Minibinder designs against a Teladorsagia circumcincta protein

The target was a polysaccharide biosynthesis domain-containing protein from Teladorsagia circumcincta, and the starting design was a 69-residue minibinder. All structures and binding effects described here were computed, not measured in a laboratory.

Target sequence: MNLLMCCDTRVLRLNKLQDVIHASFRNTFPDLDVHKVTEVELKHGGMKEKWHDFCESFKEVVEDYSLGTLMRIEACKGYSEENTVVVPKIIYLAVEIARNVEGINEKLKAEYSEDHRKNGAQL

Starting design: QASGLSAERREALKELAKYIRPEFKMLRRSAEGKSPEALWRKFMDIFRRVARENGFSPKEIMEVIWFDN

The predicted pose of the binder on its target:
């Protein structure tokens, strides 16, 4: 599934934007576990302020950066009432990009020990 | 001053946010099987409708929901 719109010219711009978002996300949150992102990771212990600053850094880069959408709490589960939280679009993008990029890397490492076939997000 | 929001406008937004949270819950209940893009469009429609009906921008509403605490 394409996390951003896909066309030839727009795909090139989207790839660069994805790289910028991911780099900024991991610079800001080097140890945040993207496989399960709850209210704790979003709003507690100073995280709300860090996320606010992160989001504001994209206000002139990502259209509709602050408008809400649903994000899955656990990456391994689908969309459902129990497995979703409303977040600003830029938070959704940062987490899903990291899940995709880092999940591909994890999948490649795991292939040395066993073969797992998963319906994966595309990058 | 920074956003042009008075204390009264910010309090009105906080009260409005209480009424739109149940609508988000209903959308979350219906999220199974839908694409993220479709869900985002539905959320944008809610913000735009509520903003129009109450004289706020959708962005102002989301900032109160998310960053006011």

The binder sat on the target with three helices. From helix 1, Arg28 and Arg29 engaged target Glu81. From helix 2, Leu39, Phe43 and Phe47 covered the target strand running from Gly68 to Leu70. From helix 3, Met62, Trp66 and Phe67 gathered around target Pro88. Each variant was compared with the parent sequence, meaning the best design up to that point.

1. With K59F/M62W, the complex was predicted to stay about as strong as before. Lys59 had only grazed the target, whereas Phe59 lay against target His52, Cys55, Tyr65, Ser66 and Pro88. Trp62 hydrogen-bonded to the target Val86 backbone. However, the pose shifted and binder Arg28 lost its backbone-to-backbone bond with target Glu81, which may have offset the gains. Neither substitution was kept.

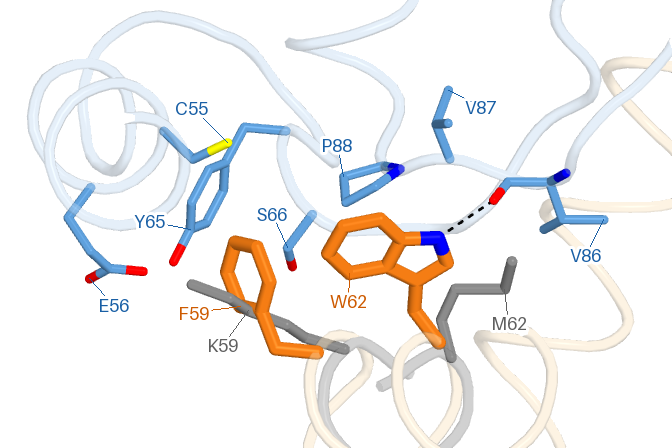
K59F/M62W near target Cys55, Tyr65, Val86 and Pro88, with old side chains gray, new ones orange and target residues blue. The close-ups each come from a single predicted structure, whose polar contacts are dashed; the text goes by what most predictions agree on, which may be fewer bonds.

2. Following L27Y/R28K, predicted binding was reduced, and no reliable pose emerged. Leu27 had made no steady contact, but Arg28 had rested on target Leu70 and hydrogen-bonded to the Glu81 backbone. Lysine keeps the charge but lacks arginine's flat, branched hydrogen-bonding group, a plausible cause, although Tyr27 may have contributed.

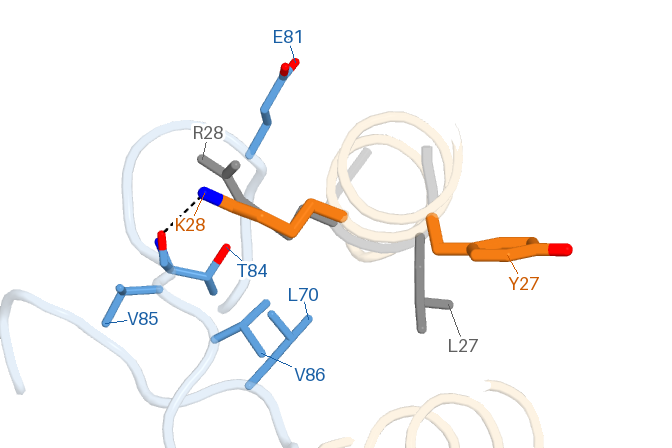
L27Y/R28K near target Leu70, Glu81 and Thr84.

3. The binder carrying K25R/R29F/A31K fell far below the parent sequence in predicted binding and could not be placed with confidence. Lys25 and Arg29 had flanked target Glu81, and Ala31 had touched target Tyr79. Phenylalanine cannot reproduce the Arg29 salt bridge, but that loss was not tested alone.

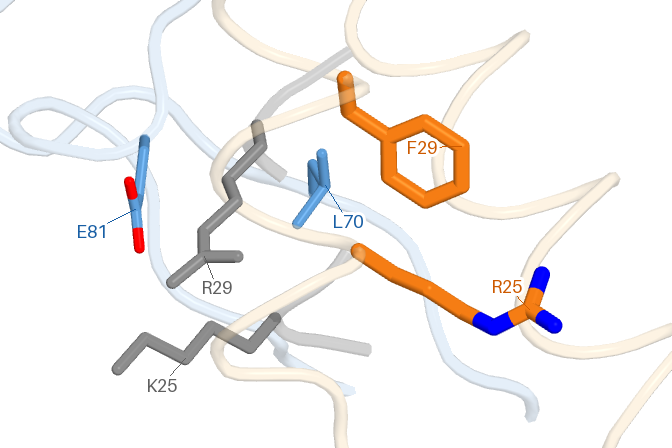
K25R/R29F near target Leu70 and Glu81, with the variant laid onto the earlier pose.

4. The R28H/K59Y/N69D variant was modelled as binding far less tightly, with an uncertain pose. Binder Lys59 and Asn69 had made only glancing contacts, so suspicion fell on position 28. Histidine is shorter and mostly uncharged, and probably could not match arginine's reach to target Leu70 and Glu81.

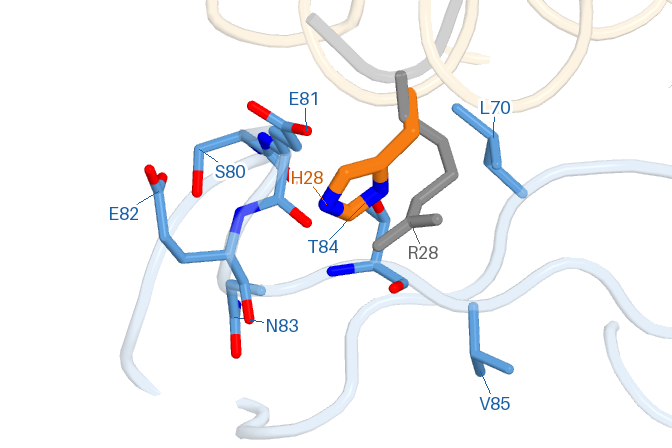
R28H near target Leu70 and Glu81, with the variant laid onto the earlier pose.

5. Once E37A/M62I/W66F was in the sequence, expected affinity was essentially unchanged. Position 37 made no steady contact in either form. Ile62 kept target Pro88 and reached Ser66, but gave up Gly68, Val86 and Val87. Phe66 retained most of the tryptophan's contacts and added a backbone hydrogen bond to target Lys43. Gains and losses may have cancelled, and the parent sequence stood.

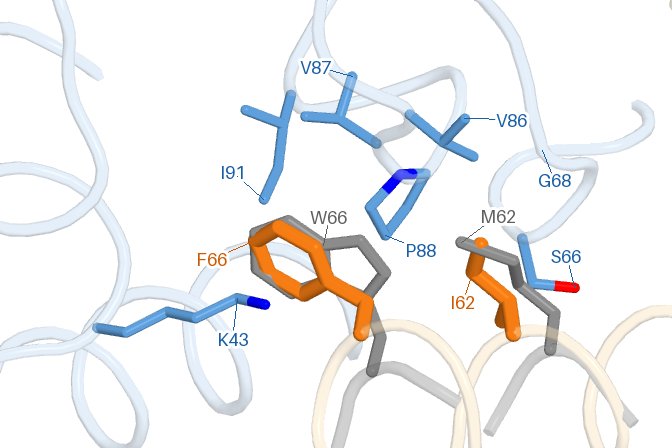
M62I/W66F near target Lys43, Ser66, Val87 and Pro88.

6. Carrying W66F alone, the binder was predicted to attach more firmly. Phe66 let go of target Val86 but still nestled among Leu42, Lys43, Val87, Pro88 and Ile91, and its backbone bonded to Lys43. Binder Phe67 also reached target Trp51. The smaller ring apparently let helix 3 seat better, suggesting that the accompanying substitutions in variant 5 had masked a benefit. This became the parent sequence.

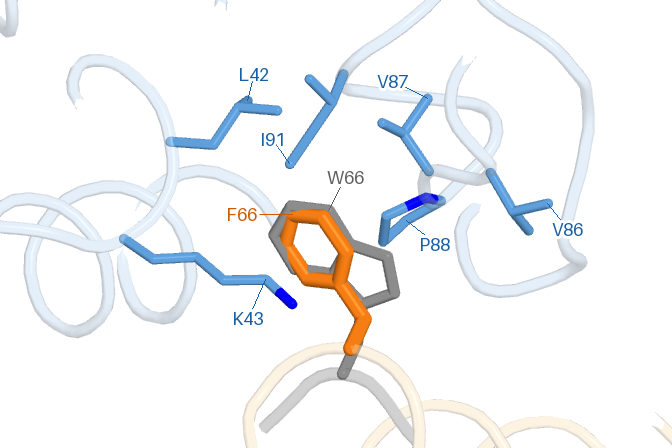
W66F among target Leu42, Lys43, Val87, Pro88 and Ile91.

7. With P36H/P58A, the computed strength of the complex stayed about the same. His36 kept proline's contact with target Tyr79 and added hydrogen bonds to Thr69 and Tyr92, while Ala58 touched target Leu67 as Pro58 had. The contacts did not explain why the new bonds brought no gain, and neither change was retained.

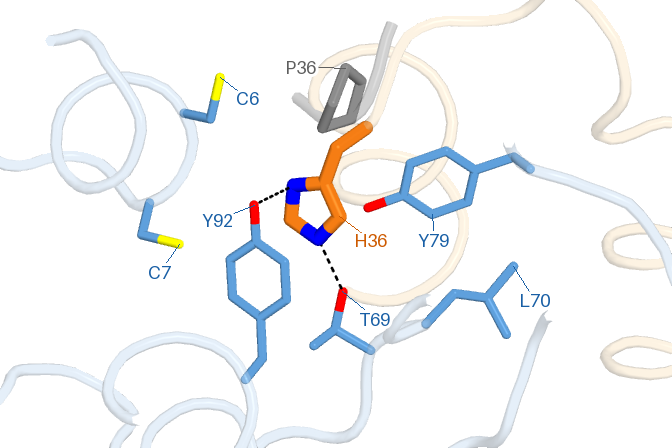
P36H near target Thr69, Tyr79 and Tyr92.

8. Following A31Y/F43T/I65E, predicted binding dropped sharply and no dependable pose was found. Phe43 had spanned target Gly68, Thr69, Leu70 and Val86, a surface that a small, polar threonine would leave largely uncovered. That was the likeliest cause, though Tyr31 added bulk beside target Tyr79 and Glu65 added charge near target Lys43.

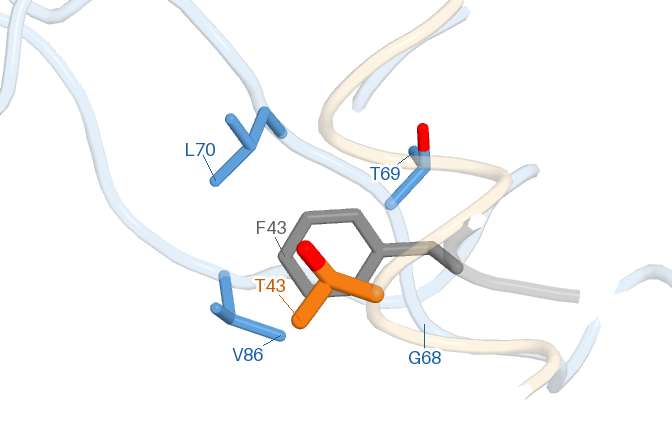
F43T over target Gly68, Thr69, Leu70 and Val86, with the variant laid onto the earlier pose.

9. The binder carrying F43H/R48I/M62Q greatly underperformed the parent sequence in predicted binding, and its placement was unresolved. Polar side chains replaced both Phe43 and Met62, which had covered target Gly68 and nearby hydrophobic residues. Ile48 could not keep the Arg48 salt bridge with target Asp64. Any of these losses could have mattered.

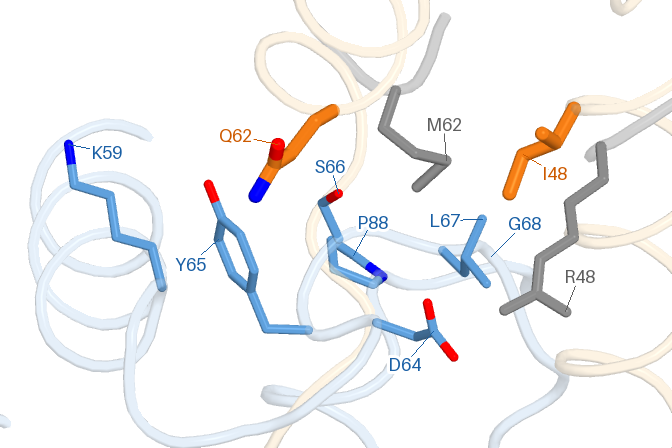
R48I/M62Q near target Asp64, Leu67, Gly68 and Pro88, with the variant laid onto the earlier pose.

10. The P36L/F47Q variant was predicted to bind about as tightly as the parent sequence and was not adopted. Leu36 reached target Leu70 and Tyr92 as well as Tyr79. Gln47 kept phenylalanine's contacts with target Leu67 and Gly68 and hydrogen-bonded to the Gly68 backbone, while binder Phe43 lost touch with that glycine. A polar side chain seemed tolerable here, perhaps because it found a partner.

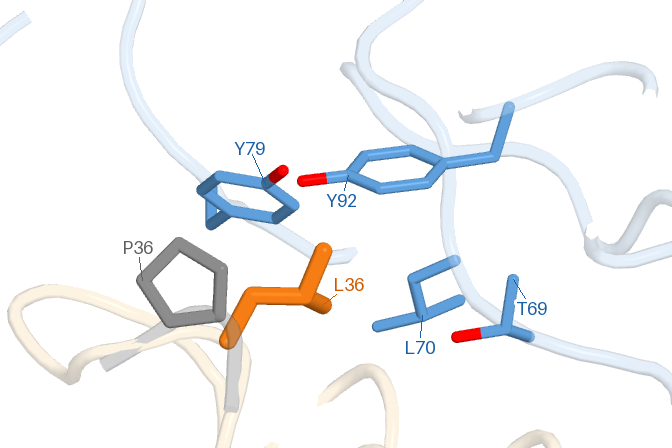
P36L near target Leu70, Tyr79 and Tyr92.

11. Once R28N/P58L/K59R was introduced, expected affinity was much lower, with no trustworthy pose. In the parent sequence, Arg28 bonded to target Thr84 as well as Glu81, a network asparagine was probably too short to sustain. The other substitutions, at the Pro58 contact with target Leu67 and the Lys59 salt bridge with target Glu56, may have shared the blame.

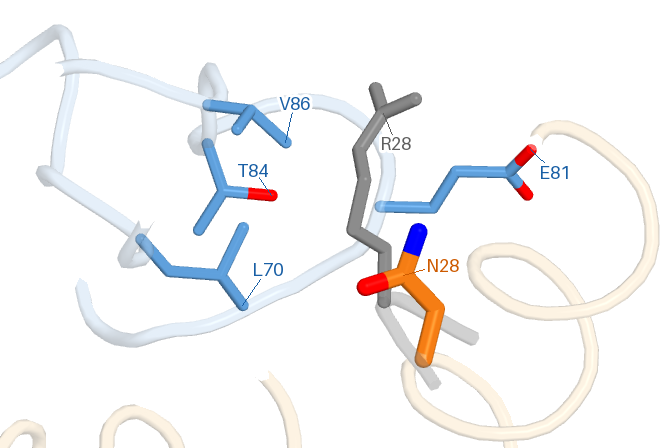
R28N near target Leu70, Glu81 and Thr84, with the variant laid onto the earlier pose.

12. Carrying F24M/M62I, the binder was predicted to attach less firmly. Met24 still touched target Val86, but binder Lys25 lost contact with target Glu81. Ile62 traded target Gly68 and Val87 for Ser66, much as in variant 5. Branched isoleucine may fit this site less well than flexible methionine, though it was never tested alone.

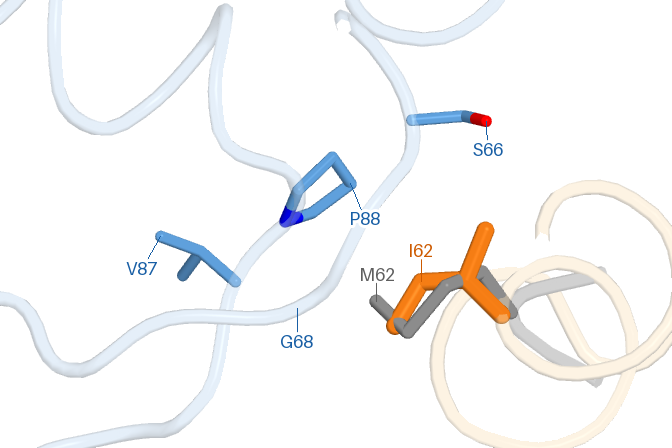
M62I near target Ser66, Gly68, Val87 and Pro88.

13. Owing to E32Y/R48Y/D68S, the modelled complex weakened greatly and its arrangement became uncertain. Binder Glu32 and Asp68 had merely brushed the target, whereas Arg48 had paired with target Asp64 and leaned on Leu67. As in variant 9, removal of that positive charge was a plausible cause.

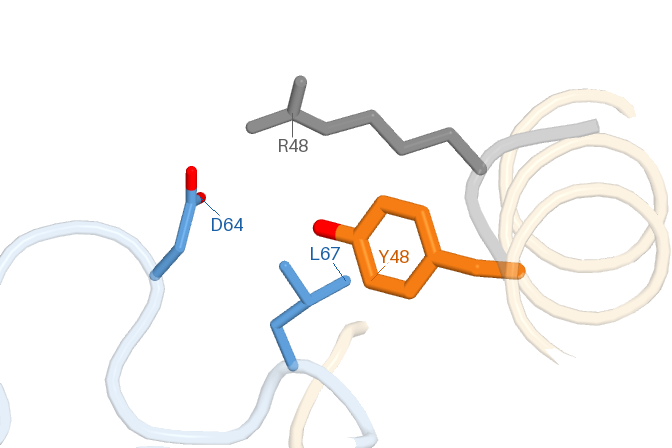
R48Y near target Asp64 and Leu67.

14. Following K59Q/D68R, predicted binding was reduced. Gln59 exchanged the salt bridge with target Glu56 for a hydrogen bond to Tyr65 and contacts with Tyr65 and Ser66. Arg68 found no steady partner, and binder Arg28 lost its bond to the target Thr84 side chain. The new contacts apparently did not repay these losses.

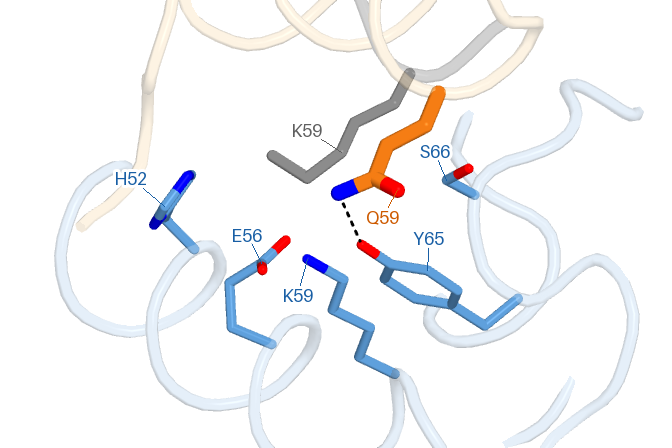
K59Q near target Glu56, Tyr65 and Ser66.

15. The binder carrying P36G/W40N outperformed the parent sequence in predicted binding. Trp40 had leaned on target Lys89, whereas Asn40 settled against Thr69 and Leu70 and hydrogen-bonded to the Leu70 backbone. Gly36 barely reached target Tyr79, and binder Met44 gained contact with target Thr69. Shedding bulk may have let helix 2 sit closer to the strand, although neither substitution was isolated. Both were carried forward.

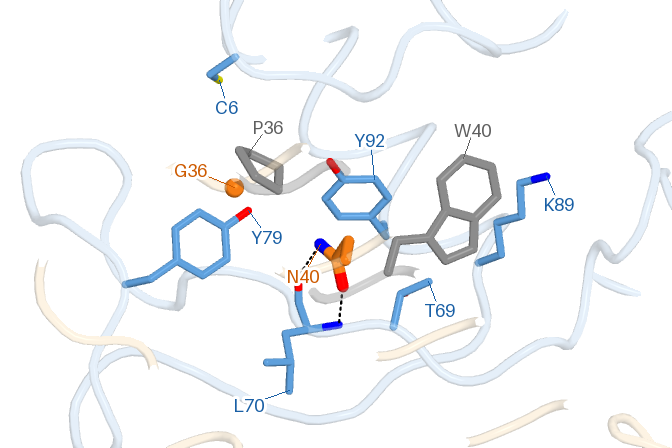
P36G/W40N near target Thr69, Leu70, Tyr79 and Lys89.

16. The M26K/S30E/M44Q variant was computed to bind more tightly and became the parent sequence. Gln44 kept methionine's contact with target Leu67 and turned the Thr69 contact into a hydrogen bond, while binder Ala31 lost touch with target Tyr79. Positions 26 and 30 made no steady contact before or after, but lysine and glutamate spaced a turn apart could stabilize helix 1. The gain could not be assigned to one substitution.

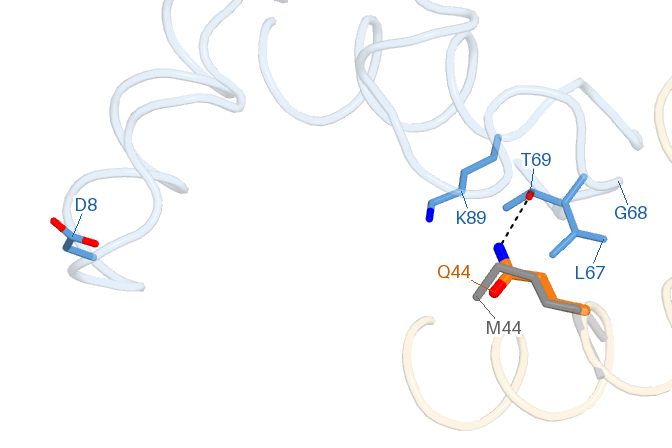
M44Q near target Leu67, Gly68 and Thr69.

17. Once K59S was in the sequence, predicted affinity was lower. Lys59 had formed a salt bridge with target Glu56 and rested on Ser66, while Ser59 only skimmed Tyr65 and Ser66. This single substitution suggested that lysine's length and charge were useful in this pose, and lysine was retained.

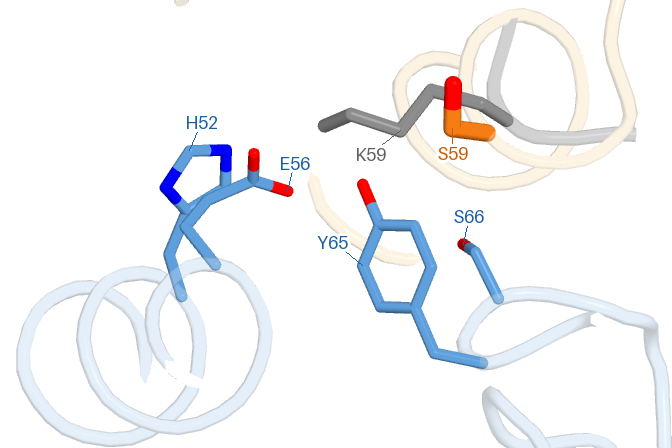
K59S near target Glu56, Tyr65 and Ser66.

The best design was variant 16, carrying M26K/S30E/P36G/W40N/M44Q/W66F. Its modelled interface was confident, and its predicted binding was far better than that of the starting design.

Final design: QASGLSAERREALKELAKYIRPEFKKLRREAEGKSGEALNRKFQDIFRRVARENGFSPKEIMEVIFFDN

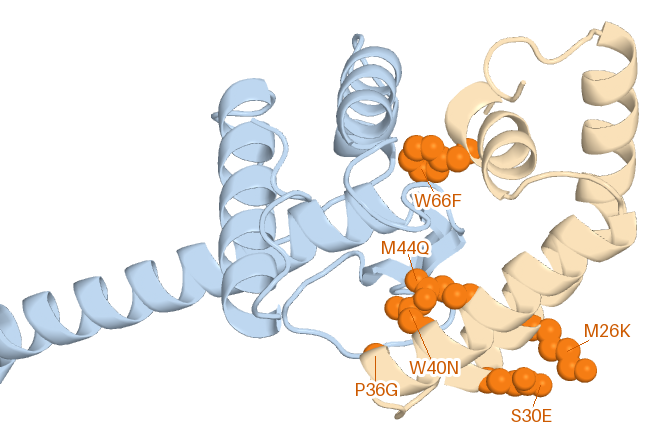
The final complex, with the target pale blue, the binder pale orange and side chains that differ from the start as orange spheres.

The predictions favored a hydrophobic center: binder Phe43 over target Gly68 to Leu70 and Val86, Met62 against Val86 to Pro88, and Phe66, rather than tryptophan, between Leu42 and Ile91, with binder Phe67 on target Trp51 and His52. Along the target strand they favored amides, with binder Asn40 bonded to the Leu70 backbone and Gln44 to Thr69, alongside a small Gly36. Around this center they favored long, positive side chains: binder Arg28 at target Glu81 and Thr84, Lys25 and Arg29 at Glu81, Arg48 at Asp64, and Lys59 at Glu56.

The changes to avoid were replacing binder Arg28 or Arg48, making Phe43 polar, and putting a short, neutral residue at position 59, although only the last was tested alone. Variants with extra contacts from larger residues at positions 36, 59 or 62 brought no predicted gain.